Student: The target is an ArsR family transcriptional regulator, with the sequence: MDKIFKALASEPRRRILHYLATEPMTVGEIADNFEMTMPSISKHLAVLREAELVREQKHGQYMLYSLMADRLTGQLYAFLSEFCPDARALVETRRNRRGRTRATAVAKPDQSAPAQ

The starting nanobody is: QVQLQESGGGLVQAGGSLRLSCAVSGSISSFNGMGWYRQAPGKQREFVASILDDGVTFYRDSVKGRFTISRDNAKNTVYLQMNSLKPEDTAVYYCNAQKFTDKDGSTRVRYWGQGTQVTVSS

The predicted pose of the binder on its target:
Amino acid sequence: MDKIFKALASEPRRRILHYLATEPMTVGEIADNFEMTMPSISKHLAVLREAELVREQKHGQYMLYSLMADRLTGQLYAFLSEFCPDARALVETRRNRRGRTRATAVAKPDQSAPAQ
Amino acid sequence: QVQLQESGGGLVQAGGSLRLSCAVSGSISSFNGMGWYRQAPGKQREFVASILDDGVTFYRDSVKGRFTISRDNAKNTVYLQMNSLKPEDTAVYYCNAQKFTDKDGSTRVRYWGQGTQVTVSS
Repeated sequence: MDKIFKALASEPRRRILHYLATEPMTVGEIADNFEMTMPSISKHLAVLREAELVREQKHGQYMLYSLMADRLTGQLYAFLSEFCPDARALVETRRNRRGRTRATAVAKPDQSAPAQ
Repeated sequence: QVQLQESGGGLVQAGGSLRLSCAVSGSISSFNGMGWYRQAPGKQREFVASILDDGVTFYRDSVKGRFTISRDNAKNTVYLQMNSLKPEDTAVYYCNAQKFTDKDGSTRVRYWGQGTQVTVSS
């Protein structure tokens, strides 16, 4: 959770995530949306990758970055449900999402979800 | 000149399936990737799926598990299998061909088809 909050604390990194929410991009494509150098964008991407908010895949000499949206939303929702016991019960995802759920049923606060 | 022709669109009930096809008039192997995008009325065009020449695929999160992109190099065709369709999937679907530039890997040139309408009724 600390890496997630550190990653999200930077306005440039939040903007990078916004662009990657539209489609996977190269560093150059991301940089075209900023007045920043590609090395500066690459440094931000490294922080996002260590927080597991983006995934990189090599394609020849190019690197494509994509948003790990399920991980982002799952981590933030898990954090919020610690402050809203009813939210834990409201979301029980029946889908293949790993380790992060959104309950739609009433929560029982003294019965916490297992740790990740 | 590259020409892309989409087909397979139409009207389908929610929960139904469609398969979109995109025929490339040249050699599909001359591109580094193929993709599908969509645009609903009054909205910006959005990414749906892509497949690179090494077989790596990417999907918009809202379609993962429901849509599958594939390609057939011998037929110069890319496909989008769309299952469990929802009214929110209603849009014009565009195929594109992609070529990465060698300038520091900084850009990707896209060649667009004309689109095929997909309408999902509730």

Tutor: All the structures and changes in binding discussed here are predicted, and none is measured.

Student: Numbering straight along each chain, what does Gly33Ala do in the nanobody's CDR1?

Tutor: Gly33 has no lasting contact with the target, yet the mutation is predicted to be damaging. The mutant cannot be placed reliably. Contacts don't explain this, though the loop may need glycine's small size or backbone freedom.

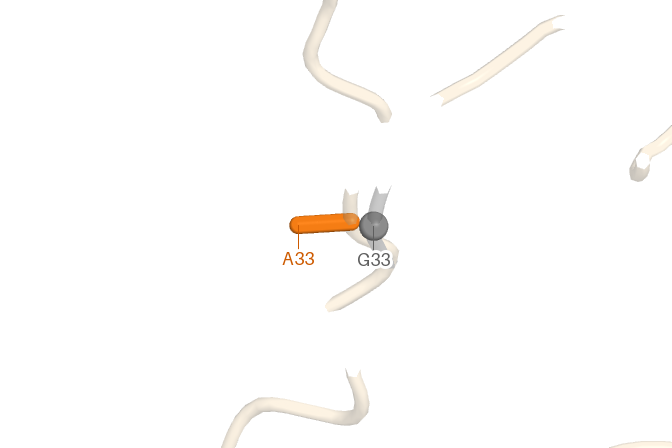
Gly33Ala, with no target residue near enough to draw; close-ups show old side chains in gray, new ones in orange and target residues in blue. Only one of the repeated predictions is pictured each time, with dashes for its possible hydrogen bonds; some don't hold up in repeat predictions, and the text doesn't count them.

Student: What about Asp53Thr in CDR2 with Thr101Ser in CDR3?

Tutor: Asp53 hydrogen-bonds to the target's His59, while Thr101 only grazes its Tyr62. The pair is predicted to be tolerated, without a gain, so the template stays. Asp53 may be dispensable, but the mutant's binding mode is uncertain.

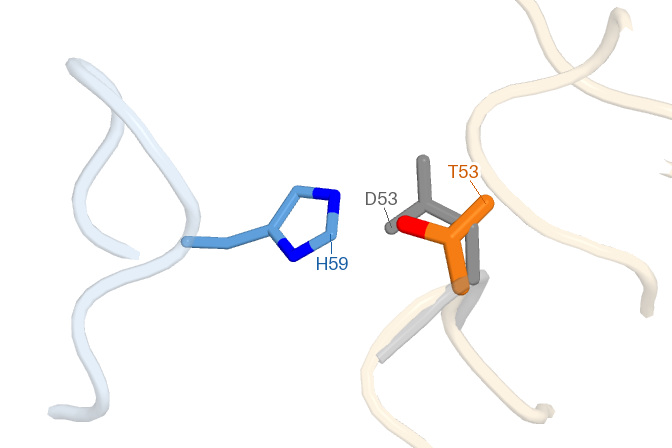
Asp53Thr beside the target's His59.

Student: And Phe100Arg with Gly105Ser, both in CDR3?

Tutor: Phe100 rests against target residues His59, Tyr62 and Leu64, and Gly105 makes a backbone hydrogen bond to the target's Thr26. This mutant is expected to reduce affinity. No dependable pose emerges. Arginine may suit that largely aromatic and aliphatic patch poorly, or serine may constrain the loop.

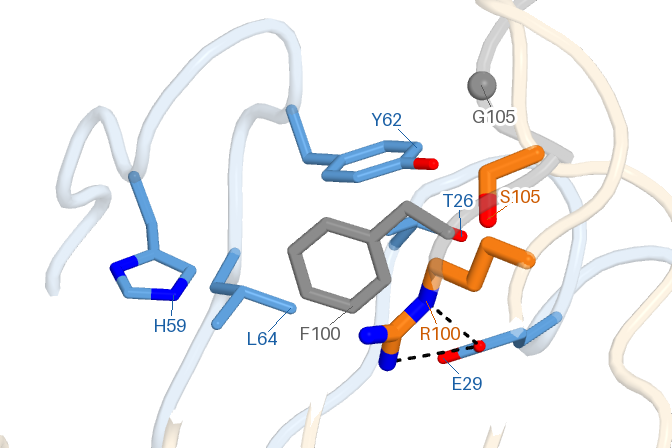
Phe100Arg and Gly105Ser with target residues Thr26, Glu29, His59, Tyr62 and Leu64.

Student: How does Asp102Gly fare in the same loop?

Tutor: Asp102 has a backbone hydrogen bond with the target's Tyr62. The mutation is predicted to be advantageous, and this becomes the template. Gly102 makes no persistent contact, the nanobody shifts, and Gly105 loses its bond to Thr26. Those losses don't explain a gain; perhaps added flexibility or the removal of a negative charge helps.

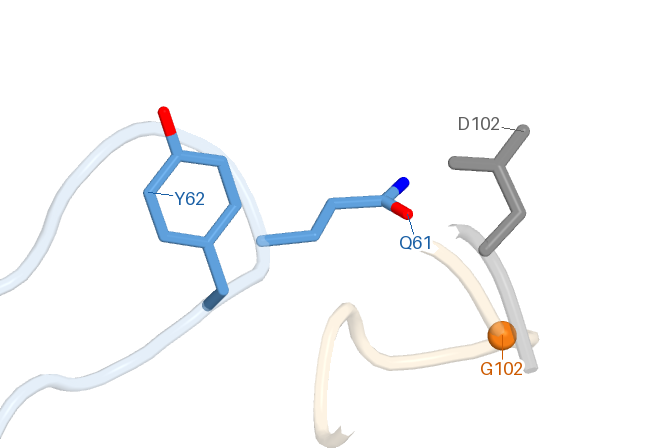
Asp102Gly near the target's Gln61 and Tyr62.

Student: Suppose we combine Phe58Leu in CDR2 with Arg108Val in CDR3.

Tutor: Phe58 lies against the target's Pro24, Gln57 and Leu64. Arg108 packs against target Glu29, forms a salt bridge with it, and hydrogen-bonds to the Pro24 backbone. A large reduction in affinity is expected, with no trustworthy placement. Valine cannot form a salt bridge and leucine lacks the flat ring, so either could be responsible.

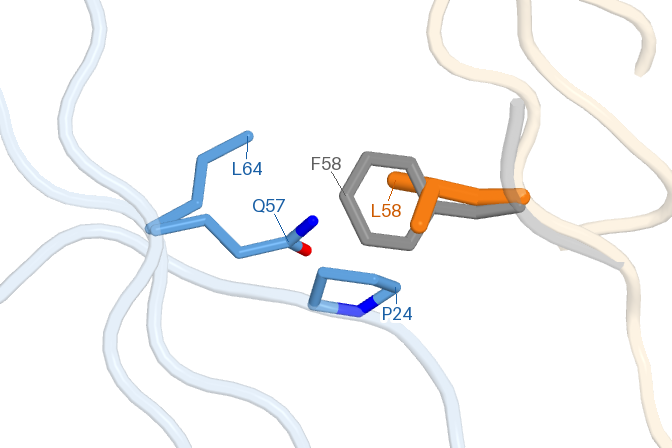
Phe58Leu with the target's Pro24, Gln57 and Leu64.

Student: What happens with Arg110Asp in CDR3?

Tutor: In the template, Arg110 forms salt bridges with the target's Glu23 and Glu29. Reversing its charge is predicted to be severely damaging. The mutant's position is unresolved, but an aspartate facing those glutamates would probably turn attraction into repulsion.

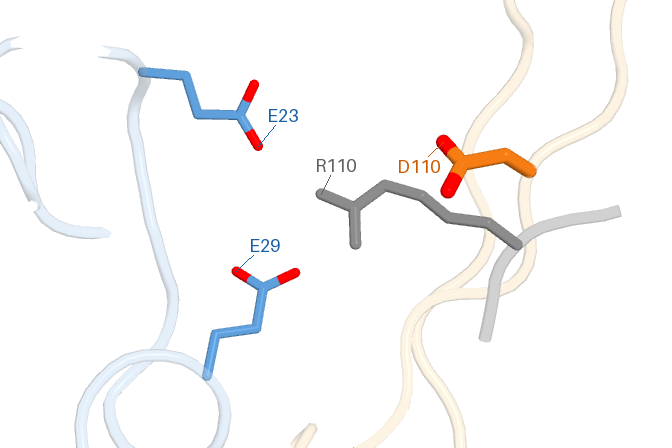
Arg110Asp by the target's Glu23 and Glu29.

Student: And Asp104Tyr, also in CDR3?

Tutor: Asp104 only brushes the target's Gln61 and Tyr62. Affinity is expected to stay about level, so the mutation is not kept. In a shifted pose, Tyr104 meets target Met38, with a backbone hydrogen bond to Thr26 and a backbone-to-backbone one with Gly28. The nanobody's Val56 reaches target Gln57, and Gly105 replaces Ser106 in bonding to Thr26. The rearrangement seems to be an even trade.

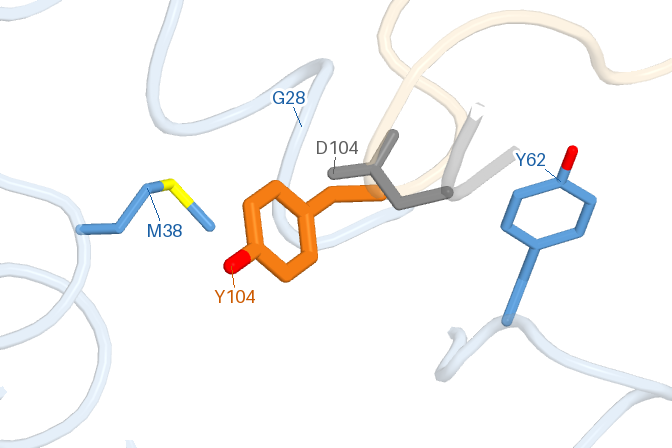
Asp104Tyr with target residues Gly28, Met38 and Tyr62.

Student: What if that position takes Asp104Glu, alongside Asp54Leu in CDR2?

Tutor: Asp54 hydrogen-bonds to the target's His59, and Asp104 again sits lightly by Gln61 and Tyr62. Together the mutations are predicted to be damaging. Glu104 makes the same contacts as tyrosine did, with a similar shift, so these don't require a ring. Leu54 merely skims target Lys58 and His59, and the nanobody's Tyr37 stops packing against target Glu23. Those losses may be the cost, though neither mutation is isolated.

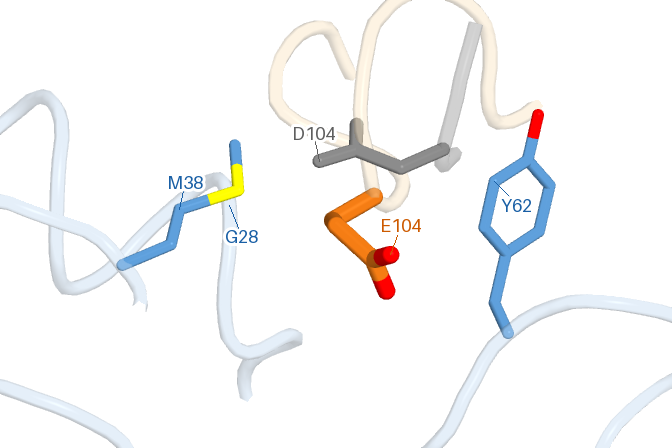
Asp104Glu with target residues Gly28, Met38 and Tyr62.

Student: How about Arg108His with Arg110Ile?

Tutor: Both arginines pair with the target's Glu29, while Arg108 also holds the Pro24 backbone and Arg110 reaches Glu23. This is expected to reduce affinity sharply. No convincing complex forms, plausibly because isoleucine and a mostly neutral histidine leave the acidic patch without positive partners.

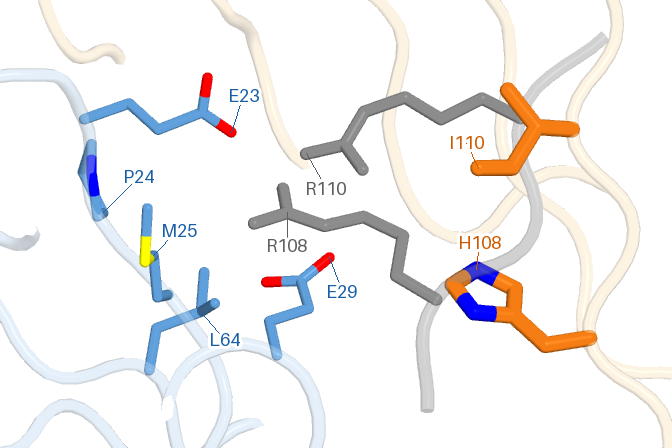
Arg108His and Arg110Ile with the target's Glu23, Pro24, Met25, Glu29 and Leu64.

Student: And Phe58His with Arg108Lys?

Tutor: Phe58 covers target Pro24, Gln57 and Leu64, and Arg108 engages Glu29 and the Pro24 backbone. The prediction is strongly damaging, and the pose is uncertain. Retaining a ring and a positive charge is not enough. Histidine may be too polar, or lysine may fail to reproduce arginine's broad hydrogen-bonding group.

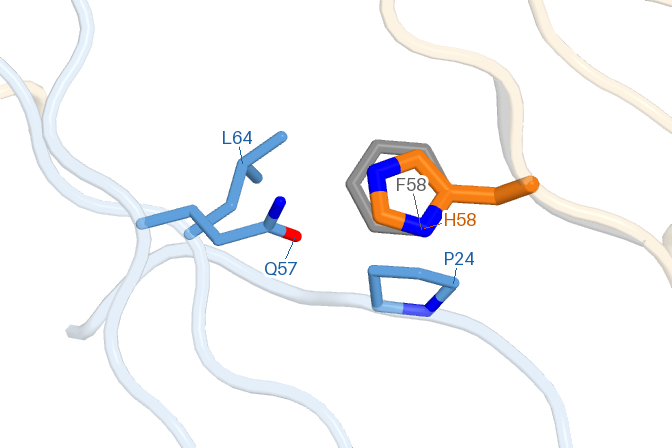
Phe58His with the target's Pro24, Gln57 and Leu64.

Student: What does Asn32Asp in CDR1 do together with Asp104Tyr?

Tutor: The nanobody's Asn32 hydrogen-bonds to target Tyr62, which Asp104 grazes along with Gln61. The combination is expected to enhance affinity and becomes the template. The pose shifts, and the new Asp32 packs against target His59 and makes a backbone hydrogen bond with it, while Asp54 loses its own bond there. Tyr104 lies against target Val27 and Met38 and bonds backbone-to-backbone with Gly28. Gly105 again takes over Thr26 from Ser106. Since Asp104Tyr alone made little difference, the gain probably needs Asn32Asp, by itself or in partnership.

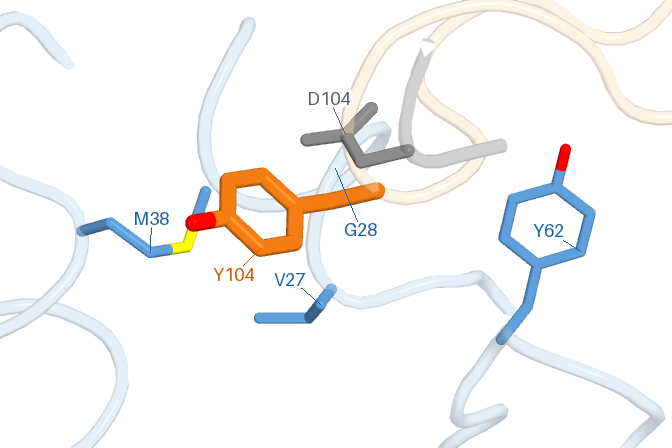
Asp104Tyr with target residues Val27, Gly28, Met38 and Tyr62.

Student: What about Ser106Leu with Arg108Tyr in CDR3?

Tutor: Ser106 sits against the target's Gly28. Arg108 now bridges to both Glu23 and Glu29, and still bonds to the Pro24 backbone. Affinity is expected to fall steeply. There is no reliable structure to inspect, but tyrosine gives up the charge and leucine may crowd Gly28.

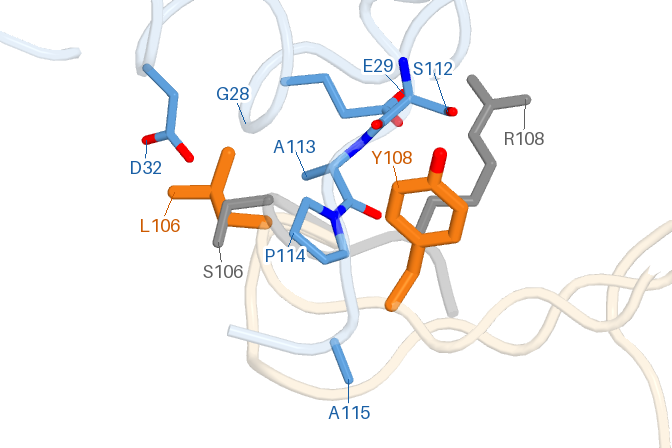
Ser106Leu and Arg108Tyr with nearby target residues, including Gly28, Glu29 and Asp32.

Student: And Leu52Glu in CDR2 with Ser106Asn?

Tutor: Leu52 nestles against target His59 and Leu64, and Ser106 against Gly28. These mutations are predicted to be highly damaging, leaving the nanobody without a clear placement. Burying a charge beside Leu64 could be costly, although the larger asparagine may also contribute.

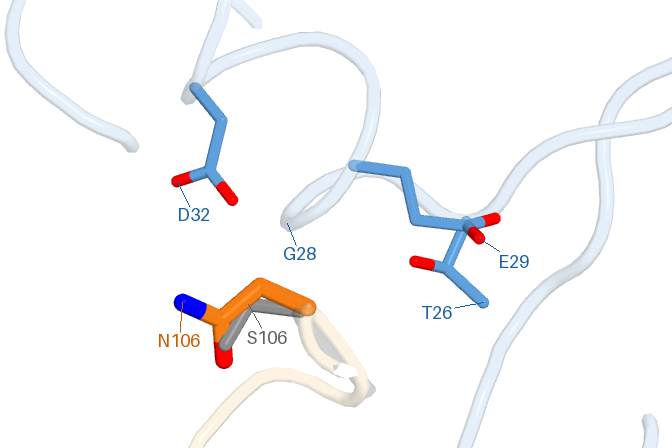
Ser106Asn with the target's Thr26, Gly28, Glu29 and Asp32.

Student: How do Ser106Thr and Thr107Ser fare together?

Tutor: Ser106 contacts target Gly28, whereas its neighbour Thr107 has no consistent partner. The swap is expected to reduce affinity. Thr106 only skims the target's Gly28, Glu29 and Asp32, Ser107 remains unengaged, and the framework's Asp61 gains a contact with target Ala69. Threonine's branch may spoil a close fit, or the change at 107 may alter the loop.

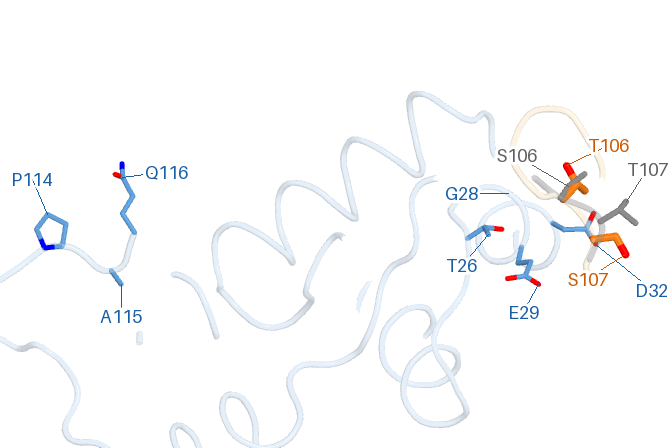
Ser106Thr and Thr107Ser with nearby target residues, including Thr26, Gly28, Glu29 and Asp32.

Student: What of Tyr104His with Arg108Phe?

Tutor: Tyr104 touches the target's Val27, Met38 and Gly28, while Arg108 links Glu23, Glu29 and Pro24. The pair is predicted to be very damaging, with no well-defined pose. Losing arginine's salt bridges is a plausible cause, since position 104 has accepted different side chains, but histidine's share is unknown.

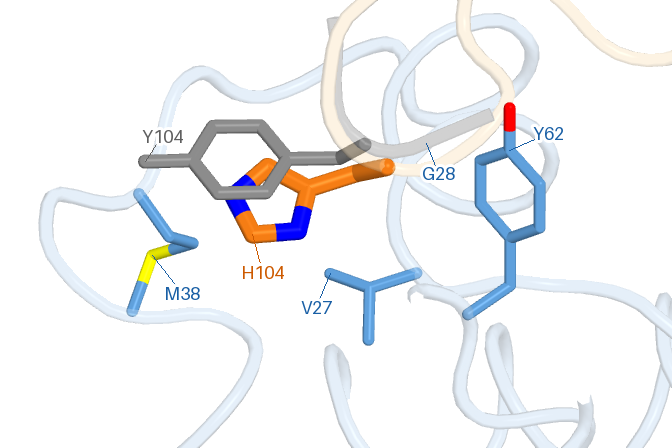
Tyr104His with target residues Val27, Gly28, Met38 and Tyr62.

Student: And Asp53Ser in CDR2 with Lys103Pro in CDR3?

Tutor: Asp53 hydrogen-bonds to target His59, and Lys103 lightly touches target Gly28. This mutant is predicted to be advantageous and becomes the template. Ser53 only brushes His59, and Pro103 stays at the edge of Gly28, so the contacts offer little explanation. Proline might steady the loop, but neither mutation can be credited separately.

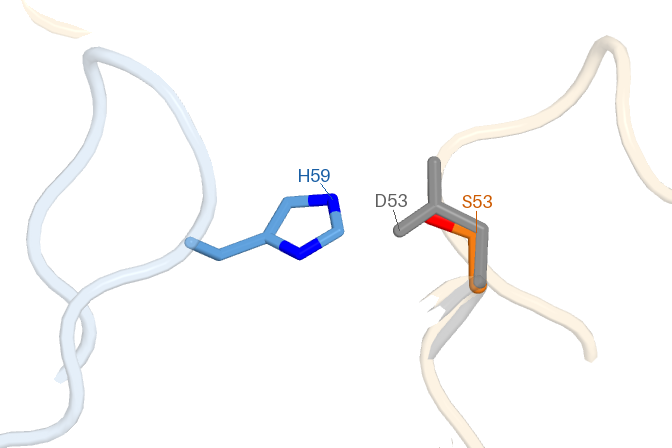
Asp53Ser beside the target's His59.

Student: Which design comes out best overall?

Tutor: That last one, carrying Asn32Asp, Asp53Ser, Asp102Gly, Lys103Pro and Asp104Tyr. It is predicted to bind far better than the start, with moderate confidence in its interface. Its sequence is: QVQLQESGGGLVQAGGSLRLSCAVSGSISSFDGMGWYRQAPGKQREFVASILSDGVTFYRDSVKGRFTISRDNAKNTVYLQMNSLKPEDTAVYYCNAQKFTGPYGSTRVRYWGQGTQVTVSS

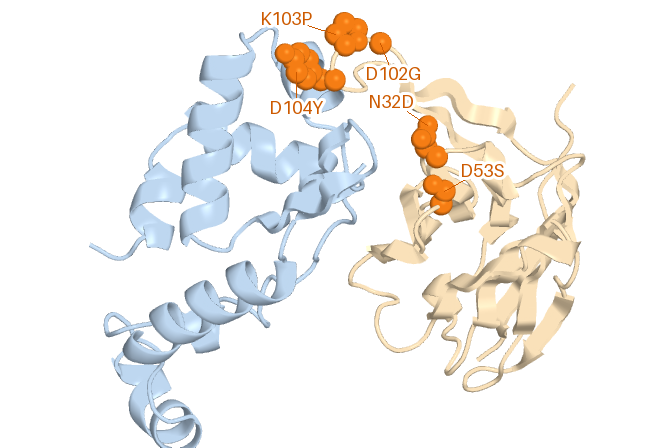
The final complex, with the target in pale blue, the nanobody in pale orange and side chains that differ from the start as orange spheres.

Student: So what does this target want from a binder?

Tutor: The predictions favor arginines at nanobody positions 108 and 110, facing the target's acidic Glu23 and Glu29. Every mutant replacing either is expected to bind far worse, although only Arg110 is changed alone. They also favor hydrophobic side chains, Leu52, Phe58 and Phe100, across the target's Pro24, Gln57, His59, Tyr62 and Leu64, on evidence from paired mutations. Framework residues Tyr37 and Phe47 add contacts around target Glu23 and Pro24.

The nanobody's Asp32 supplies hydrogen bonding to target His59. In CDR3, the preferred arrangement has glycine at 102, Tyr104 against target Val27 and Met38, and small Gly105 and Ser106 beside target Thr26 and Gly28. The predictions argue against negative charge at 110 and alanine at 33, and more tentatively against charged residues in the hydrophobic patch or extra bulk at 106.